Editing a nanobody against an Enterococcus DUF1659 protein

The starting design was a 113-residue nanobody, modelled against a DUF1659 domain-containing protein from Enterococcus, where it lay mainly along a helical surface.

The target sequence: MKLHKQTKLTAQLTIVGEEKPQKQTFANVIENPEGTAIMALGEVMASFDPENTSVASMIETVEFEHTN

The starting nanobody: QVQLQESGGGLVQPGGSLRLSCAASGTDGVPIALGWYRQAPGKERELVASIISGFPPLYAESVEGRFTISRDNVKNTLYLQMNSLKPEDTAMYYCRDFVSGSWGQGTQVTVSS

Modelled complex:
């Protein structure tokens, strides 16, 4: 039996003047979030500092457990 | 075509409270991603709070713990409860739908002695 355990989203944010992208992770995300909501989350995260921040990508990480 | 209309702004003393409303119309169902922005005189418009279906609300650091964003999906209305208001919260407050990119016309909040 395949059981959904967790979905996380990670925003990879490009910050002006920084070589490494900043990562911000959201736990407690519903199973199978809509792509439009995922992209809106990225825009919101960047919008807190729009002059210096943009979204490079959104990463969806899903964990399943297989049991007998 | 999404249309947004803010209301509930006004003049309030420091430490006071206000509740802003944003009525949404012209949507295909419940809006997915809504937020409140504010713009103080001489400053750029800044995101204050957001609410996105399936995610916890997010707040600017300057308002966290004092402001609460919420929504009523039956009325298609977004709210911002503003408590412990400070003079630096003085601004025009705008509602935004992130998916359509639409803005409301704003409601003024003035916090002054």
């Amino acid at each position: 039996m395949k059981l959904h355990k967790q979905t996380k989203l990670t925003a990879q944010l490009t910050i002006v003047g920084e070589e490494k992208p900043q990562k911000q992770t959201f736990a407690n995300v519903i199973e199978n979030p809509e792509g439009t909501a995922i992209m809106a989350l990225g825009e919101v995260m960047a919008s807190f500092d729009p002059e210096n921040t943009s979204v490079a990508s959104m990463i969806e990480t899903v964990e399943f457990e297989h049991t007998n | 075509q999404v249309q947004l209309q803010e209301s509930g702004g006004g003049l309030v003393q420091p430490g006071g409270s206000l509740r802003l409303s944003c009525a949404a119309s012209g949507t295909d169902g419940v809006p997915i991603a809504l937020g409140w922005y504010r713009q103080a005189p001489g400053k750029e418009r800044e995101l204050v709070a957001s609410i996105i279906s399936g995610f916890p609300p997010l707040y600017a650091e300057s308002v966290e713990g004092r402001f609460t964003i919420s929504r009523d999906n039956v009325k298609n209305t977004l709210y911002l409860q503003m408590n412990s208001l400070k003079p630096e919260d003085t601004a025009m407050y705008y509602c935004r739908d992130f998916v359509s990119g639409s803005w409301g016309q704003g409601t003024q909040v003035t916090v002054s002695s």

All structures and binding effects here were computed rather than measured. Residues are numbered sequentially along each chain, without an antibody numbering scheme.

The binder's CDR2 loop supplied much of the packing: S50 met target V44, I52 covered target A37, A40, L41 and V44, F55 reached target L9, V29, A37 and L41, and L58 rested on target F48. The binder's framework residues L47 and A60 also met F48, while its I32 in CDR1 and V99 in CDR3 lay against target T36. Also in CDR3, F98 packed against target E43 and V44, and R96 formed a salt bridge with E43.

A script chose the edits, making each candidate from the running best, which at first was the starting design.

The first candidate carried Y59->A, at a CDR2 tyrosine that only grazed target F48. When assessed, it was predicted to perform like the running best, which stayed in place. Alanine grazed F48 too, suggesting that the ring had contributed little.

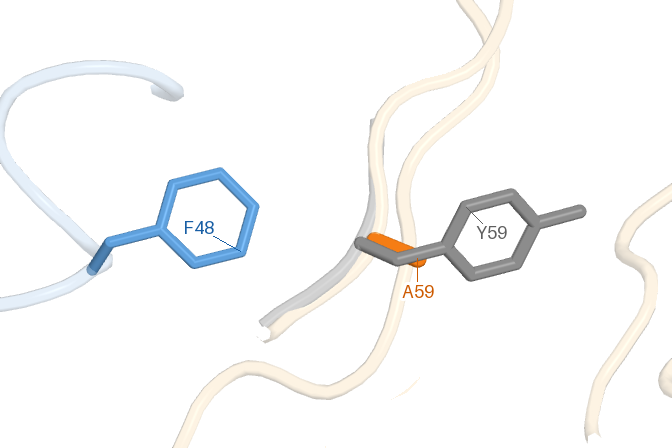
Y59->A near target F48, with the old side chain in gray, the new one in orange and target residues in blue. Each close-up shows one of several predicted models, with close polar atoms joined by dashes; a bond that most other predictions lack is treated as absent in the text.

Next came G54->M, L58->W and F98->I. The glycine had brushed target loop residues N28, V29 and I30, the leucine had rested on target F48, and the phenylalanine on target E43 and V44. Applied to the running best, the edits strongly disfavored predicted binding and were dropped. No reliable pose emerged to show which was responsible.

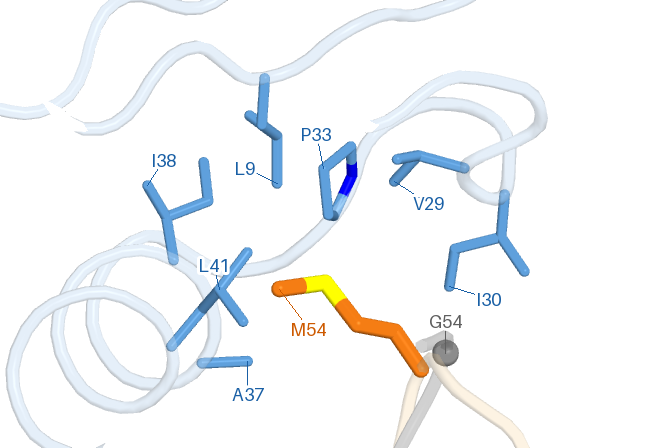
G54->M among target L9, V29, I30, P33 and A37.

S50->K, G54->F and L58->F changed the serine against target V44, the glycine beside the target loop and the leucine on target F48. This variant's modelled binding fell far below the running best, and it was discarded. It could not be placed with confidence. Every edit added bulk, so crowding was a possible cause.

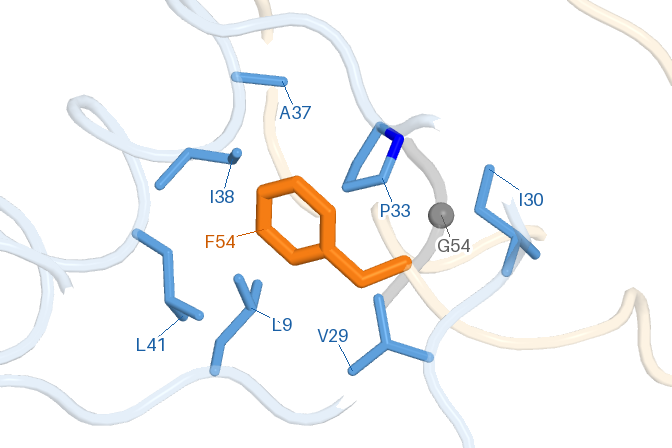
G54->F among target L9, V29, I30, P33 and A37.

Another candidate combined S53->R, F55->L and L58->Q. The serine had skimmed target A37, the phenylalanine had packed against target L9, V29, A37 and L41, and the leucine against target F48. On assessment, the binder was predicted to far outperform the running best, and it took over that role with all three edits.

Binder R53 now formed a salt bridge with target E34, pairing opposite charges. L55 kept the hydrophobic contacts with target L9, V29 and L41, and Q58 lay against target F26, V44, M45 and F48. Glutamine is polar at its tip, but its methylene groups and flat amide can pack against nonpolar neighbors. The binder's unedited G54 also gained a backbone-to-backbone hydrogen bond with target I30. Any of these could have helped, and no single edit could be credited.

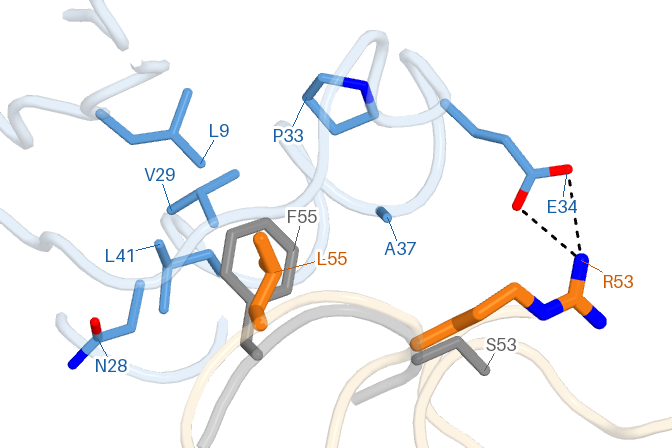
F55->L and S53->R with target L9, V29, E34, A37 and L41.

G54->W, made alone, replaced the glycine that now bonded to target I30. It strongly disfavored computed binding and was not kept. The tryptophan packed against target L9, V29, I30, P33 and A37, and binder L55 reached target F26. However, binder I32 lost target T36, and binder I52 lost target A37 and A40. Making room for the large ring probably shifted the binder along or away from the helix, so new contacts came at the expense of existing ones.

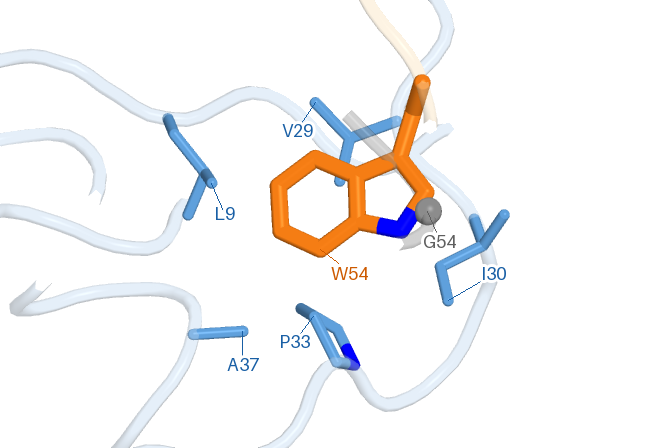
G54->W with target L9, V29, I30, P33 and A37.

I52->M and Y59->R altered the isoleucine on target A37, A40 and L41 and the tyrosine at the edge of target F48. The variant was predicted to underperform the running best by a wide margin and was set aside. With no dependable pose, the effects of a more flexible side chain and a new charge could not be separated.

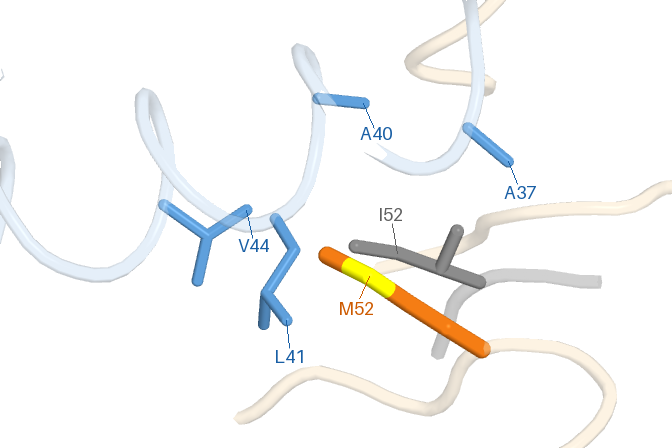
I52->M with target A37, A40, L41 and V44.

In CDR1, I32->V and A33->G trimmed an isoleucine lying on target T36 and A37 and an alanine just reaching target A40. Once assessed, this binder fell far short of the running best in predicted binding and was dropped. Valine kept the isoleucine's contacts, while glycine held none steadily. Binder Y37 gained a hydrogen bond to target S47, but binder Q58 lost target M45 and binder V99 lost target T36. A looser CDR1 may have let the whole interface shift.

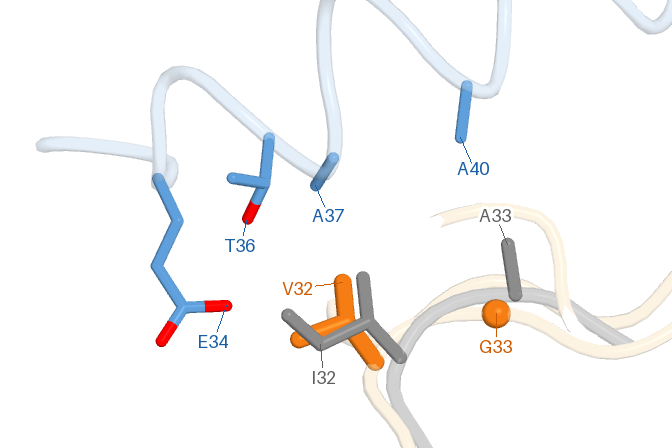
I32->V and A33->G with target E34, T36, A37 and A40.

I52->V, R53->I and L55->I changed, respectively, the packing on target A37, A40 and L41, the salt bridge to target E34, and the packing on target L9, V29 and L41. Applied together, they were about binding-neutral in the prediction, and the running best stood. I55 kept leucine's partners, but V52 held only target A37, which I53 merely brushed. Binder P56 gained target N28, while binder Q58 and V99 lost some packing. The contacts did not explain why these losses cost so little, but the salt bridge appeared dispensable in this combination.

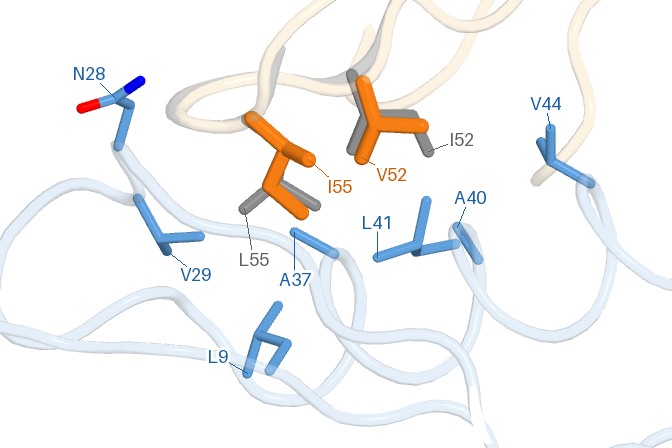
L55->I and I52->V with target L9, V29, A37, A40 and L41.

V99->T gave the CDR3 valine on target T36 a polar replacement of similar shape. The variant's expected binding paralleled the running best, so valine stayed. Threonine made no lasting target contact, which suggested that this bit of packing mattered little.

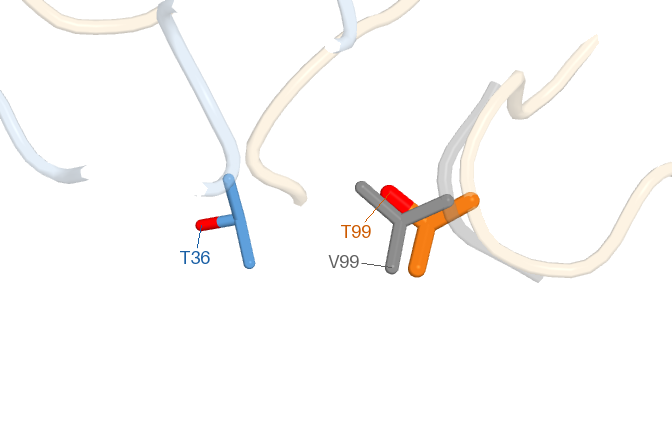
V99->T beside target T36.

I52->L, R96->H and F98->Y all faced the target helix, where the isoleucine had covered A37, A40 and L41, the arginine had paired with E43, and the phenylalanine had lain on E43 and V44. The assessment predicted a binder far weaker than the running best, and the edits were discarded. H96 had no steady contact, L52 traded target A37 for V44, and Y98 added target A40. Losing the salt bridge was a plausible cause, since histidine is shorter and mostly uncharged, though the altered packing could also have mattered.

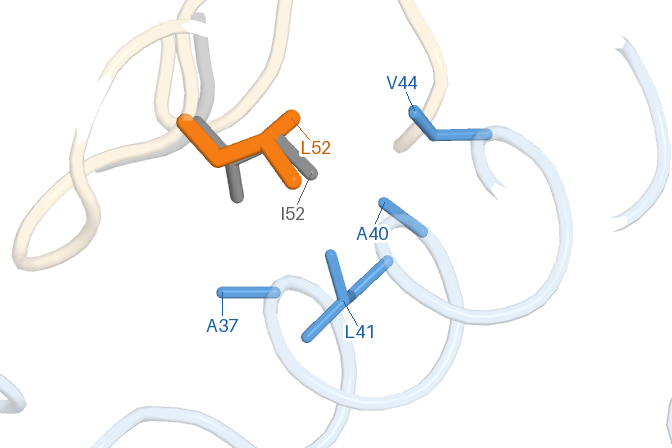
I52->L with target A37, A40, L41 and V44.

Then came P56->L, Q58->W and F98->I. The proline had lightly touched target A27 and N28, the glutamine had packed against target F26, V44, M45 and F48, and the phenylalanine against target E43 and V44. In the running best, these edits heavily disfavored modelled binding and were left behind. There was no trustworthy pose. The earlier candidate with binder W58 and I98 had fared similarly, casting suspicion on that pair without isolating either.

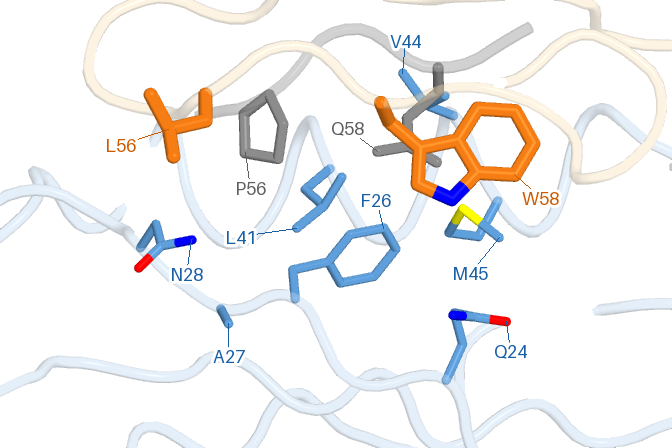
Q58->W and P56->L with target F26, A27, N28, V44 and M45.

A33->G, L55->N and Y59->G replaced the alanine grazing target A40, the leucine on target L9, V29 and L41, and the tyrosine grazing target F48. This variant's computed binding greatly underperformed the running best, which was retained. The binder adopted a different pose, with N55 hydrogen-bonded to target Q24, G33 brushing target L41 and G59 out of steady contact. Polar asparagine may have suited the hydrophobic patch poorly, and the glycines may have loosened the loops.

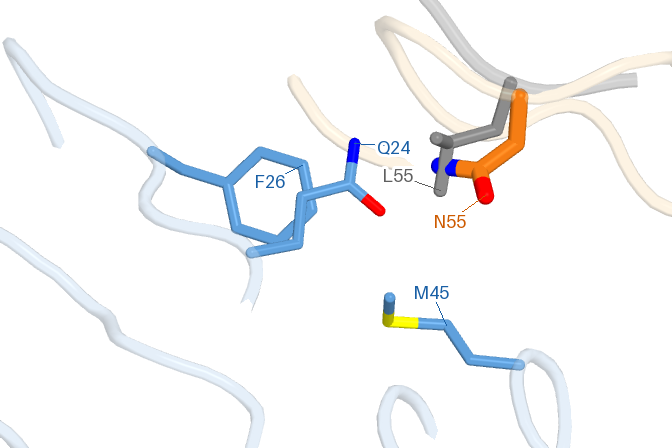
L55->N with target Q24, F26 and M45, the old binder laid onto the new pose.

I52->S, Q58->L and F98->L changed the isoleucine on target A37, A40 and L41, the glutamine on target F26, V44, M45 and F48, and the phenylalanine on target E43 and V44. When assessed, the binder was predicted to trail the running best badly and was dropped. Its placement was uncertain. Leucine at 58 had been compatible with the starting pose, so the other edits seemed likelier causes, perhaps through lost hydrophobic packing.

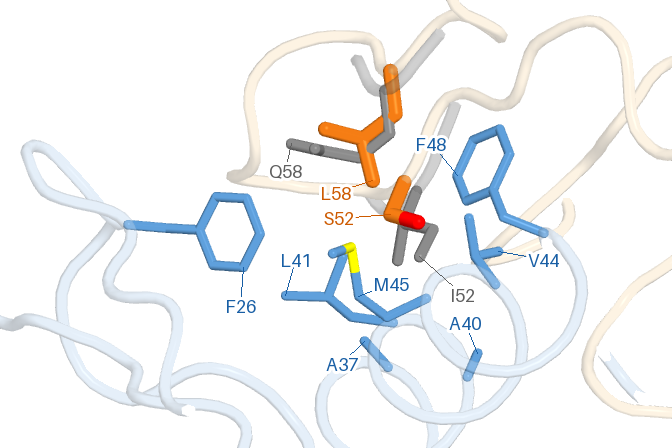
Q58->L and I52->S with target F26, A37, L41, V44 and F48.

G101->D put a negative charge at a CDR3 position with no steady target contact. Applied to the running best, it favored predicted binding and was carried forward. The aspartate made no steady contact either, so the interface offered no explanation. An indirect effect on the loop's shape was one possibility.

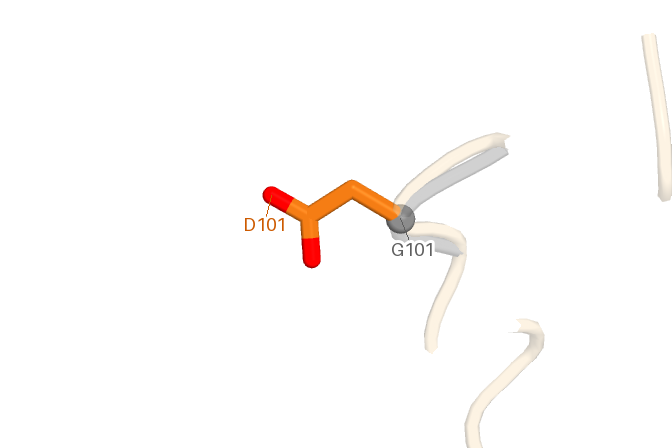
G101->D, with no target residue close enough to be drawn.

S50->W enlarged the serine packed against target V44. The variant's binding was predicted to fall far below the running best, and serine stayed. No convincing pose was found. Because this edit came alone, the likely inference was that tryptophan needed more room than the helix left it.

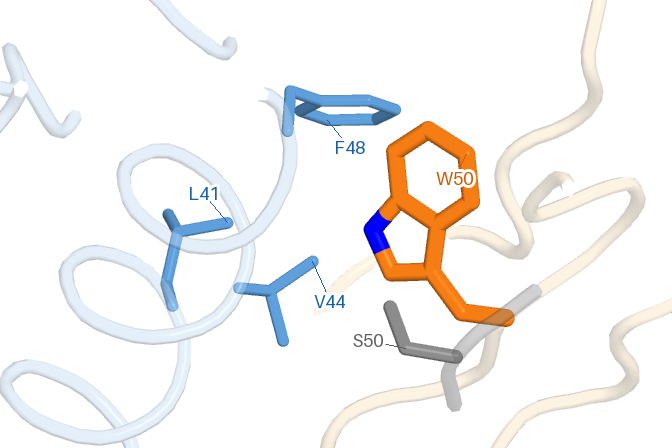
S50->W with target L41, V44 and F48.

V30->P in CDR1 and P57->I in CDR2 changed residues that had no regular contact with the target. On assessment, the binder was predicted to outperform the running best, and both edits were kept. Neither new residue touched the target steadily, though binder P56 gained packing on target N28 and a contact between binder I52 and target V44 was lost. Proline restricts the backbone, so adding one and removing another may have adjusted how the loops sat.

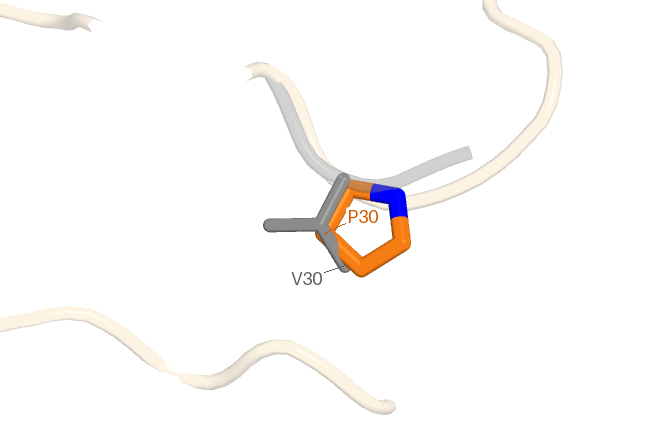
V30->P, with no target residue close enough to be drawn.

S50->T and R53->M edited the serine on target V44 and the arginine paired with target E34. Applied to the new running best, they disfavored computed binding and were not adopted. Threonine still met V44, while methionine only skimmed target A37. The missing salt bridge might have contributed, but the candidate containing R53->I had lost it without an overall cost, so threonine's extra methyl group was also a suspect.

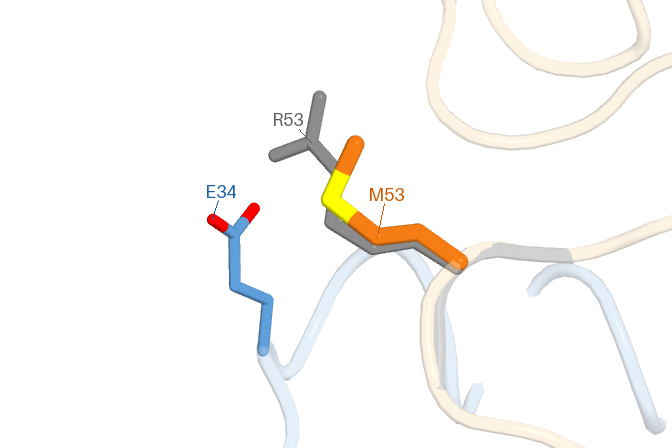
R53->M beside target E34.

L55->N was then tried by itself, at a leucine now packed against target L9, V29, A37 and L41. This variant's modelled binding greatly underperformed the running best, and leucine was retained. The prediction gave no reliable pose. Asparagine is close to leucine in size, so the likely problem was burying a polar amide among nonpolar side chains.

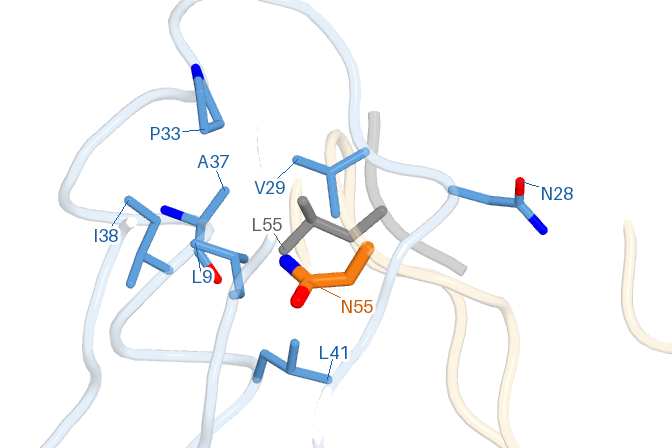
L55->N with target L9, V29, A37 and L41, the variant laid onto the earlier design's pose.

I52->T, L55->Y and F98->L replaced the isoleucine on target A37, A40 and L41, the leucine on target L9, V29, A37 and L41, and the phenylalanine on target E43 and V44. Once assessed, the binder was expected to perform far worse than the running best and was set aside. It could not be placed reliably. New hydroxyl groups facing a hydrophobic surface may have hurt, as may the loss of the ring at 98.

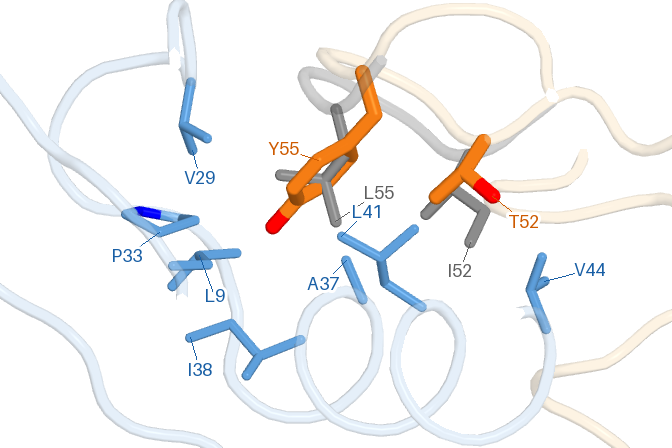
L55->Y and I52->T with target L9, V29, A37, L41 and V44.

The overall best design carried V30->P, S53->R, F55->L, P57->I, L58->Q and G101->D. It was predicted to bind far better than the start, with a confidently modelled interface.

Its sequence: QVQLQESGGGLVQPGGSLRLSCAASGTDGPPIALGWYRQAPGKERELVASIIRGLPIQYAESVEGRFTISRDNVKNTLYLQMNSLKPEDTAMYYCRDFVSDSWGQGTQVTVSS

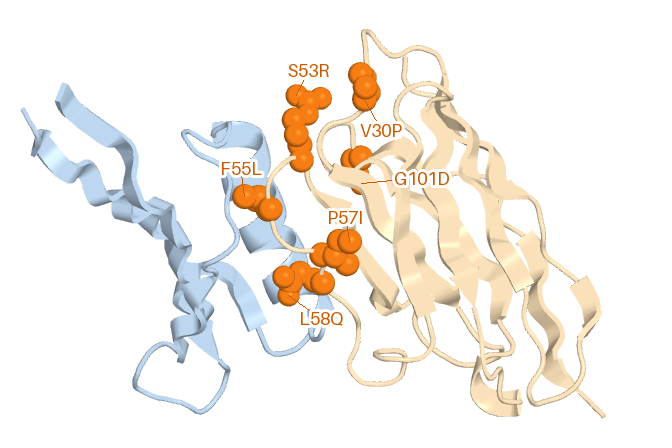
The whole final complex, with the target in pale blue, the binder in pale orange and side chains that differ from the start as orange spheres.

For this target, the predictions favored a binder that laid hydrophobic side chains along the helix and the neighboring patch around target L9 and V29. The clearest preference was for a nonpolar residue at binder position 55, where leucine served and isoleucine appeared tolerable. Binder I32, L47, I52 and F98 covered the helix, and Q58 reached from it to target F26. Binder R53 and R96 paired with target E34 and E43, although neither salt bridge was tested alone and the first could be lost in one combination.

The predictions also favored small residues where the chains came close, namely serine at binder position 50 and glycine at 54, whose backbone bonded to target I30. They argued against tryptophan at either site and asparagine at 55, and less directly against aromatics at 58 or replacing F98, edits that only ever came with others. Binder positions 59 and 99 each tolerated a substitution, and the predicted gains from G101->D and from V30->P with P57->I suggested that loop positions outside direct contact were worth exploring too.